# Designing a minibinder against a bacterial spermidine synthase

The target is a bacterial spermidine synthase, or possibly one domain of it. The binding site is a face of beta strands and neighboring loops, mixing hydrophobic, polar and charged side chains.

Target sequence: MYMKAKMYNYKGWVDIIDSQKLKTDVENMLLKSKFNILNFCEYTFAPYGYTAVWILAESHCAIHTFPEENKTYIELTSCVKNKYEKFKDLIAEYRL

The starting binder, 63 residues long: MEELKLIFEVILESIKNEVGEDSEEYREFEEFAKNIEKYSEPEISETFHKMIRFLAELDEENQ

Here is the predicted structure of the unmutated complex.
Amino acid sequence: MYMKAKMYNYKGWVDIIDSQKLKTDVENMLLKSKFNILNFCEYTFAPYGYTAVWILAESHCAIHTFPEENKTYIELTSCVKNKYEKFKDLIAEYRL
Amino acid sequence: MEELKLIFEVILESIKNEVGEDSEEYREFEEFAKNIEKYSEPEISETFHKMIRFLAELDEENQ
Repeated sequence: MYMKAKMYNYKGWVDIIDSQKLKTDVENMLLKSKFNILNFCEYTFAPYGYTAVWILAESHCAIHTFPEENKTYIELTSCVKNKYEKFKDLIAEYRL
Repeated sequence: MEELKLIFEVILESIKNEVGEDSEEYREFEEFAKNIEKYSEPEISETFHKMIRFLAELDEENQ
């Protein structure tokens, strides 16, 4: 028997690079998955690339666009299995 | 600048979890982040994208 918290890590690519759409859609997926969003940070890199990070109560979610390759890397870490599974189901419709 | 520091901290944690704090790649990225205020925006962008590609490529290797 182990007392350590288990971390569930989602990592994947999606084919959306529009930062406004990504920000809106990912945040909605986090809320539908019952994550508690504590903070949000974003940055637009020159010459290209947009990053957004949601600080969650026990983890984080981040998106990183690569517009020159028409794809975005998404990561989500959670210690709560059902929230992780719900997010994974929602984002699956966007997966490359 | 505060946004960049937070973003680097988050991604560094992800990298550390994958490769450990003794990894040369992690140490190089961490050293850059500690001195992030000394670099130009293009340098910060280049390094950040290297960090994300590194993390993504590790994910592919483990598949």

The binder meets the site with helices 1 and 3. Each mutant makes one or more swaps in the parent sequence, the best binder so far, which is replaced only when outperformed. All structures are modeled, so every verdict on binding is a prediction, not a measurement.

## The polar patch and helix 3

What does S14Y do to a serine that hydrogen-bonds to target E75? It makes little difference in silico. Tyrosine packs against target N9, K11, H60, E75 and T77, perhaps offsetting the lost bond.

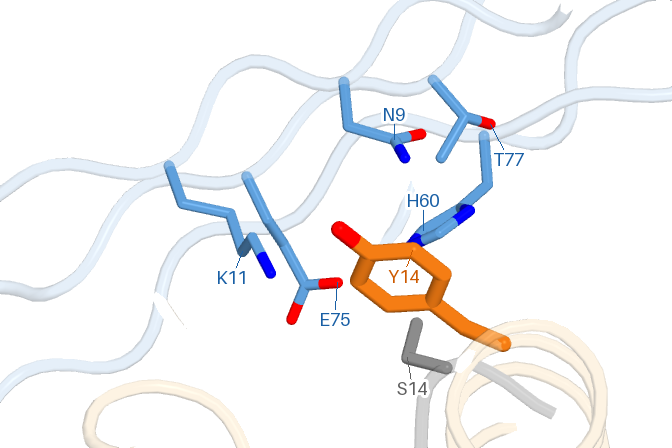
S14Y, with the old side chain gray, the new one orange, and target N9, K11, H60, E75 and T77 blue. The close-ups each come from a single predicted structure, whose polar contacts are dashed; the text follows the consensus of the predictions, so the two can differ.

How does I52Q+R53S+L55F fare? Binder I52 rests on target H64 and F66, R53 touches F66 and salt-bridges to E68 and E69, and L55 meets Y73. The mutant underperforms in silico. Glutamine hydrogen-bonds to H64 and phenylalanine stays on Y73, but serine gives up the salt bridges, one plausible cost.

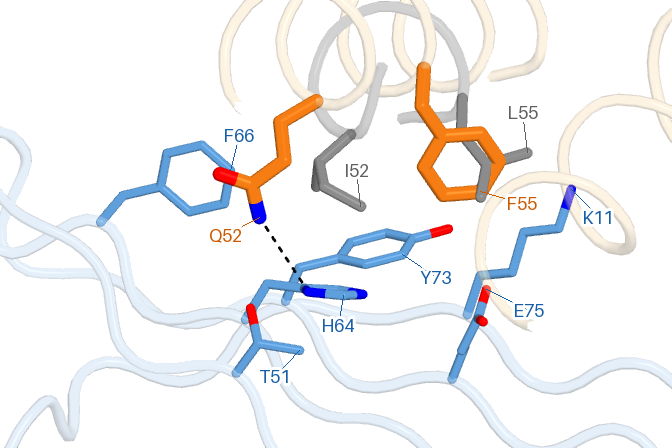
I52Q and L55F near target H64, F66 and Y73.

What about D59G, where aspartate lies against target K11? It is expected to help, and joins the parent sequence. Glycine only grazes K11, while binder H49 gains a hydrogen bond to target H64, so the benefit may be indirect.

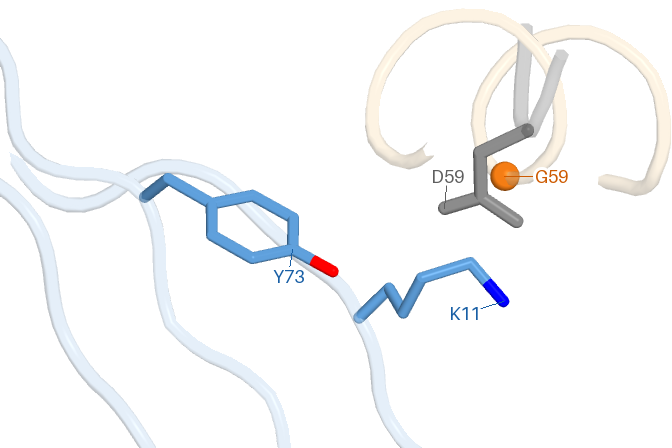
D59G beside target K11 and Y73.

What comes of E41Y+F48H+E60D? Binder E41 and E60 hydrogen-bond to target Y43 and W13 respectively, while F48 sits against target F45, T51 and H64. The trio outperforms in silico and is carried forward. Tyrosine packs against Y43 and bonds to the target's A46 backbone, histidine keeps F45 and bonds to T51, and aspartate retains the W13 bond. Rings that both pack and hydrogen-bond may suit this mixed surface, though no single swap can be credited.

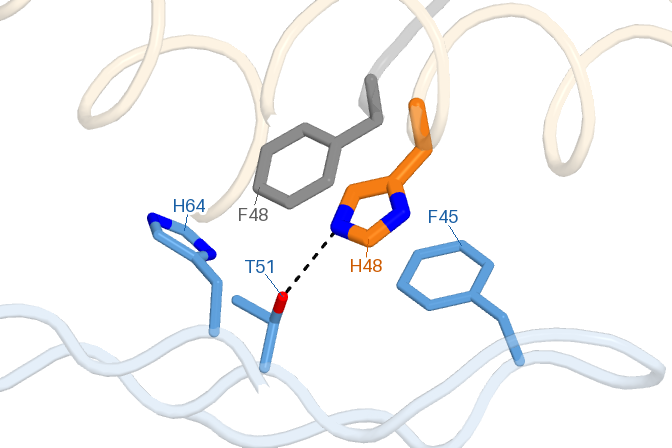
F48H among target F45, T51 and H64.

How about Y41F+A56V, changing that tyrosine and an alanine nestled against target W13 and Y73? The pair is expected to hurt. Phenylalanine lacks the hydroxyl that bonded to target A46. Valine adds target F66, but binder D60 loses its W13 bond. Either loss could matter.

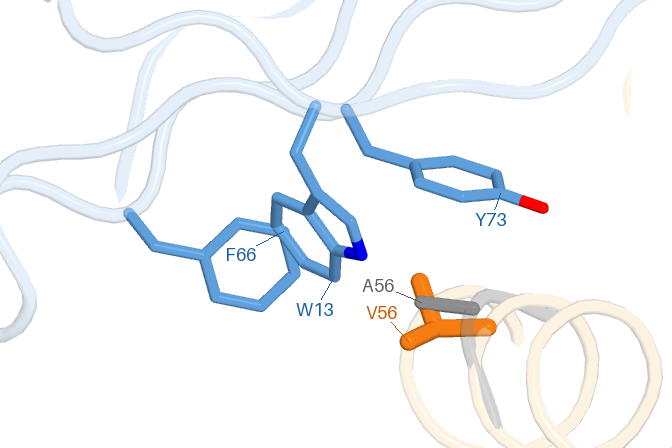
A56V with target W13, F66 and Y73.

## The strands and their flanking loops

What happens with L4S+D60E, where leucine covers target Y43 and F45 and aspartate bonds to W13? The mutant underperforms badly in silico. Glutamate keeps the bond, but serine no longer reaches F45, possibly leaving that ring poorly covered.

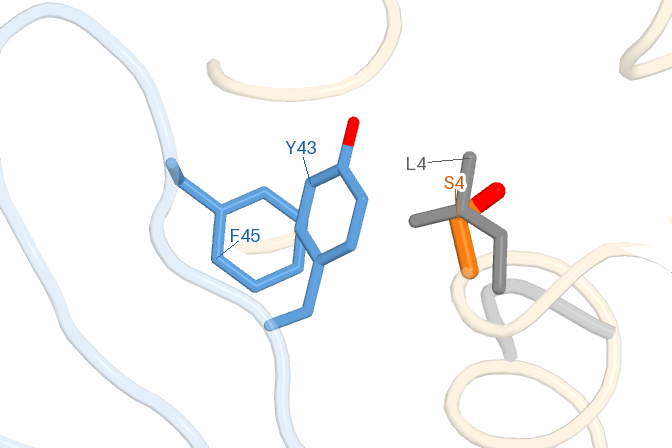
L4S next to target Y43 and F45.

Binder S14 now hydrogen-bonds to target H60 and E75, so what does S14R do? It is expected to hurt greatly. Arginine forms a salt bridge with E75, yet binder L6 loses target I55, and I7 loses target E42 and V53. Accommodating the long, charged side chain may shift helix 1.

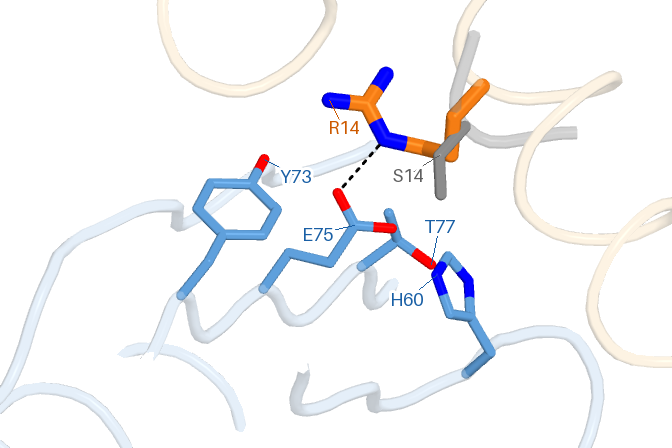
S14R near target H60, Y73, E75 and T77.

And Y41F+I52P+R53K? Tyrosine contacts target Y43 and A46, isoleucine H64 and F66, and arginine F66 and E69. In silico, this mutant underperforms by a wide margin. Lysine preserves arginine's contacts, but phenylalanine drops the A46 bond, and proline loses F66 and probably distorts helix 3.

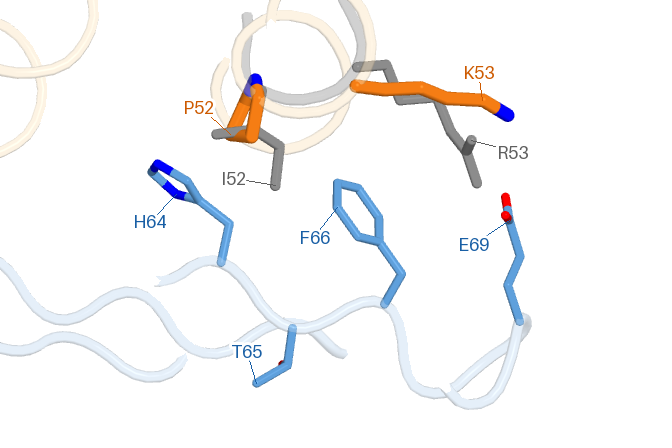
R53K and I52P by target H64, F66 and E69.

What follows from S14N+F54Y, given that serine bonds to target H60 and E75 and phenylalanine has no lasting target partner? The mutant outperforms in silico and becomes the parent sequence. Asparagine keeps the H60 bond and packs against both residues, while tyrosine stays off the target. A snugger polar fit is plausible, though the swaps are not separated.

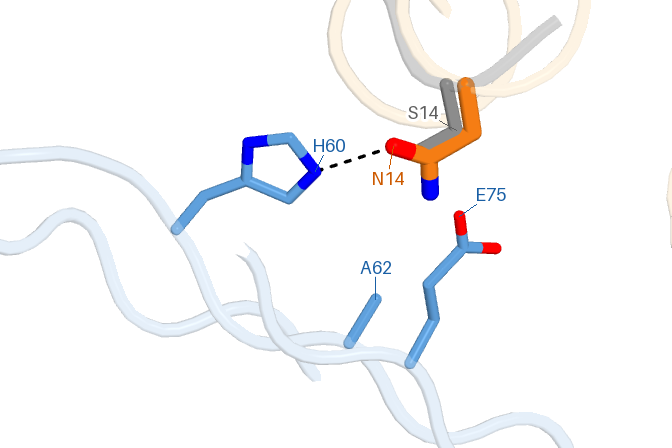
S14N with target H60, A62 and E75.

Does E18D matter, where glutamate salt-bridges to target K11 near the like-charged E75? It ties with the parent sequence in silico. Aspartate keeps both the attraction and the repulsion, which likely explains the draw.

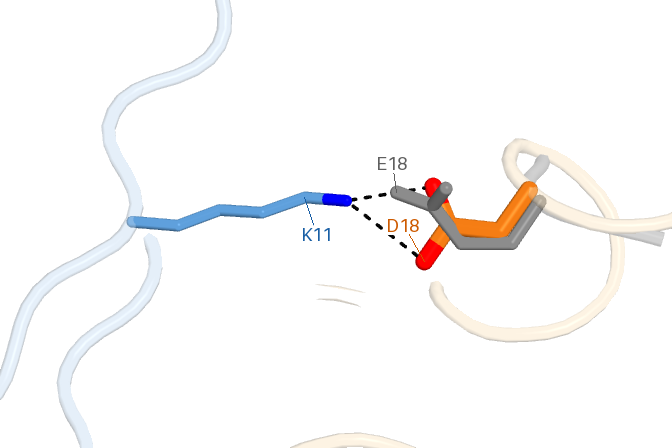
E18D beside target K11.

How does L6M+H48N+D60E compare? Leucine touches target C41, V53 and I55, histidine F45 and T51, and aspartate W13. These swaps are expected to hurt considerably. The hydrogen bonds survive, but methionine loses V53 and glutamate stops packing against W13, suggesting that bonds alone are not enough.

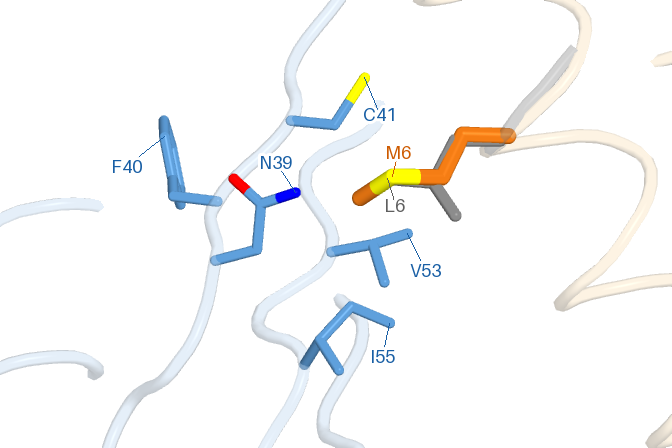
L6M near target C41, V53 and I55.

What of E13Q, at a glutamate that just brushes target H60? No real change is expected. Glutamine makes no consistent contact, so this position probably contributes little.

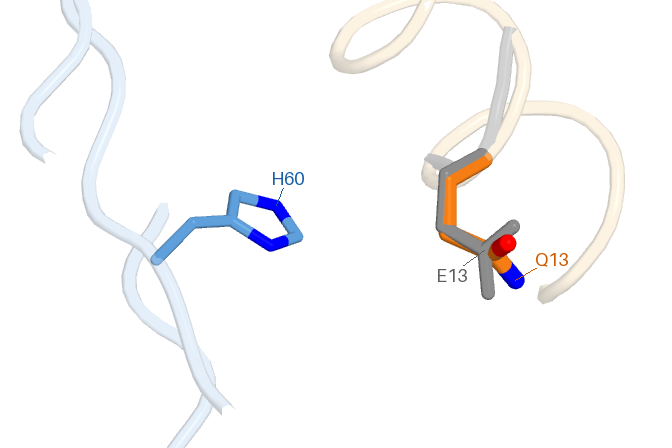
E13Q alongside target H60.

## Around the target's W13, Y73 and C41

What does L55H bring to a leucine that only skims target H64, Y73 and E75? It underperforms sharply in silico. The new residue hydrogen-bonds to Y73 and makes a backbone bond with target K11, but binder L6 and I7 both lose target V53. The polar gains may come at the expense of hydrophobic packing.

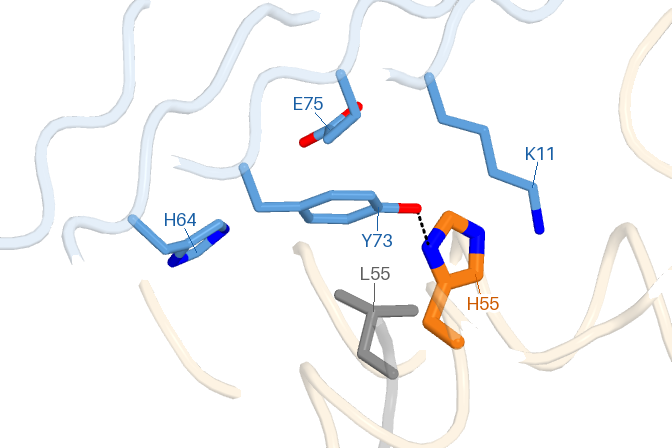
L55H among target K11, H64, Y73 and E75.

How does A56R play out, where alanine sits against target W13 and Y73? It is expected to hurt. Arginine trades Y73 for target F66 and salt-bridges to E69, but approaches the target's positive K71. Bulk and repulsion may outweigh the bridge.

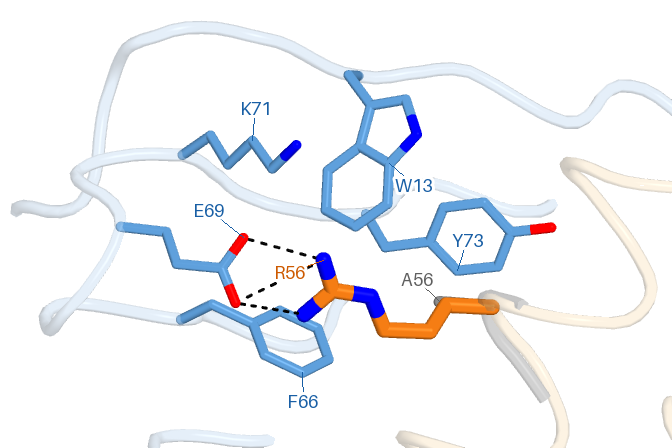
A56R with target W13, F66, E69, K71 and Y73.

What about L6I+N14S+I52T? Leucine meets target C41, V53 and I55, asparagine H60 and E75, and isoleucine H64 and F66. The combination underperforms in silico. Serine and threonine keep the same partners, but binder I6 reaches only C41, so thinner hydrophobic cover is a possible cause.

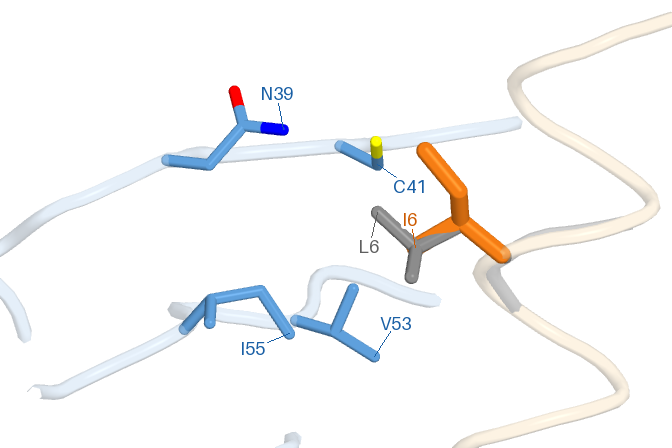
L6I by target C41, V53 and I55.

What does D60F change, where aspartate both packs against and hydrogen-bonds to target W13? In silico it underperforms. Phenylalanine keeps the packing but cannot make the bond, which appears worth having.

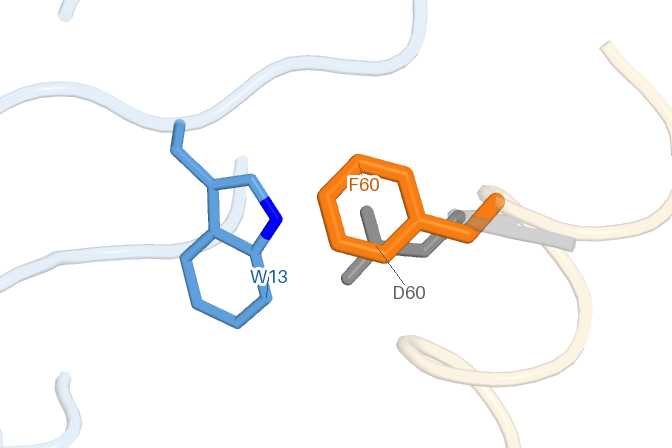
D60F next to target W13.

## Across both contact helices

Where does E3L+E18K+E46Q land? In order, these glutamates touch target C41, salt-bridge to K11 and graze Y48. The set is expected to hurt. Leucine keeps C41, lysine switches to target E75, and glutamine has no stable partner. Binder L6 and I7 lose target V53, perhaps because helix 1 shifts.

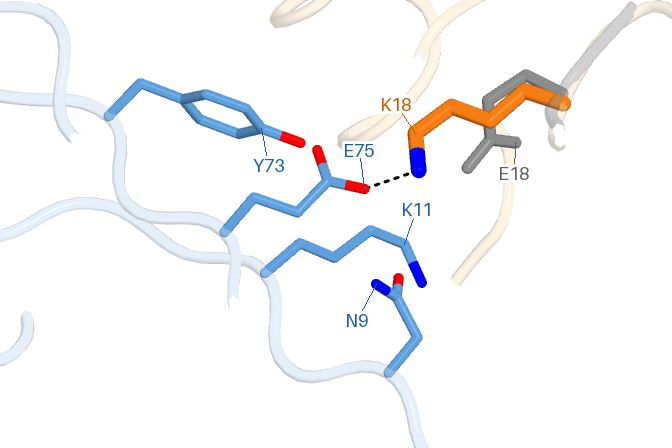
E18K near target K11, Y73 and E75.

What results from I7Y+E18M+S45H? Isoleucine lies among target C41, E42, Y43, T51 and V53, glutamate pairs with K11, and serine bonds to the A46 and P47 backbone. The mutant underperforms severely in silico. It cannot be placed reliably on the target, so contacts offer no explanation.

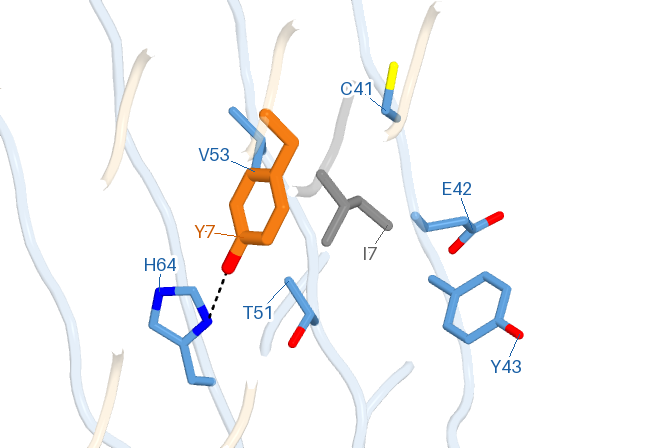
I7Y with target C41, Y43, T51 and V53.

How does Y41N+I52F do, when tyrosine engages target Y43, F45 and A46, and isoleucine H64 and F66? It is expected to hurt substantially. Asparagine scarcely reaches A46, while phenylalanine spreads onto target T51 and Y73, and helix 1 loses packing against V53 and H64. Both the missing tyrosine ring and crowding could contribute.

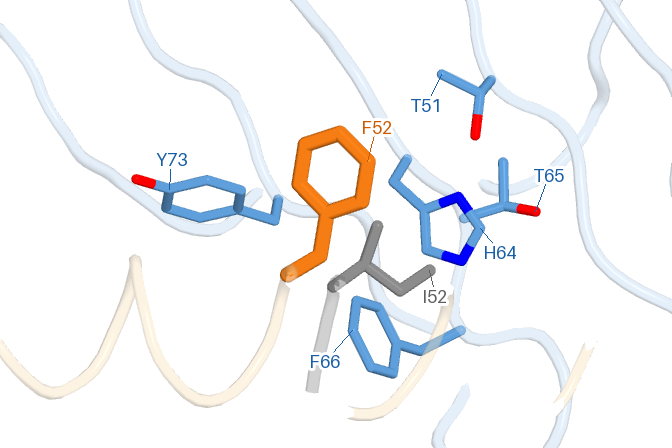
I52F among target T51, H64, F66 and Y73.

## What this target wants from a binder

The best design carries S14N+E41Y+F48H+F54Y+D59G+E60D. It far outperforms the starting binder in silico, and its interface is confidently predicted.

Its sequence: MEELKLIFEVILENIKNEVGEDSEEYREFEEFAKNIEKYSYPEISETHHKMIRYLAELGDENQ

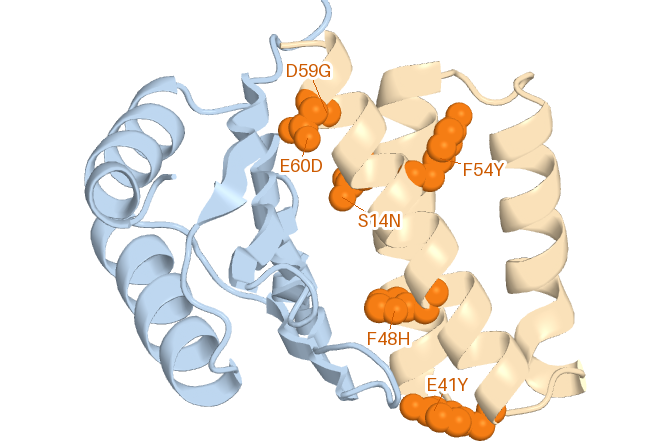
The whole final complex, with the target pale blue, the binder pale orange and side chains that differ from the start as orange spheres.

On helix 1, the predictions favor aliphatic side chains at binder L4, L6, I7, V10 and I11, covering target C41, Y43, F45, V53, I55 and H64. Loss of V53 packing recurs among underperforming mutants. Further along, they favor a neutral polar residue at 14 beside target H60, and either acid at 18 facing target K11.

On helix 3, they favor binder Y41 and H48, which combine packing around target F45 with hydrogen bonds, and retain S45 against the loop backbone. Binder I52 and R53 cover target F66, with arginine pairing with E68 and E69. Much of this evidence comes from combined swaps, so individual roles remain inferred. Single swaps support small residues at binder 56 and 59, and a hydrogen-bond acceptor at 60 for target W13.

The predictions disfavor arginine at binder 14 or 56, histidine at 55 and phenylalanine at 60, and every mutant replacing Y41 or I52 underperforms. Above all, they favor preserving hydrophobic packing across the strands over adding a salt bridge or hydrogen bond that disturbs it.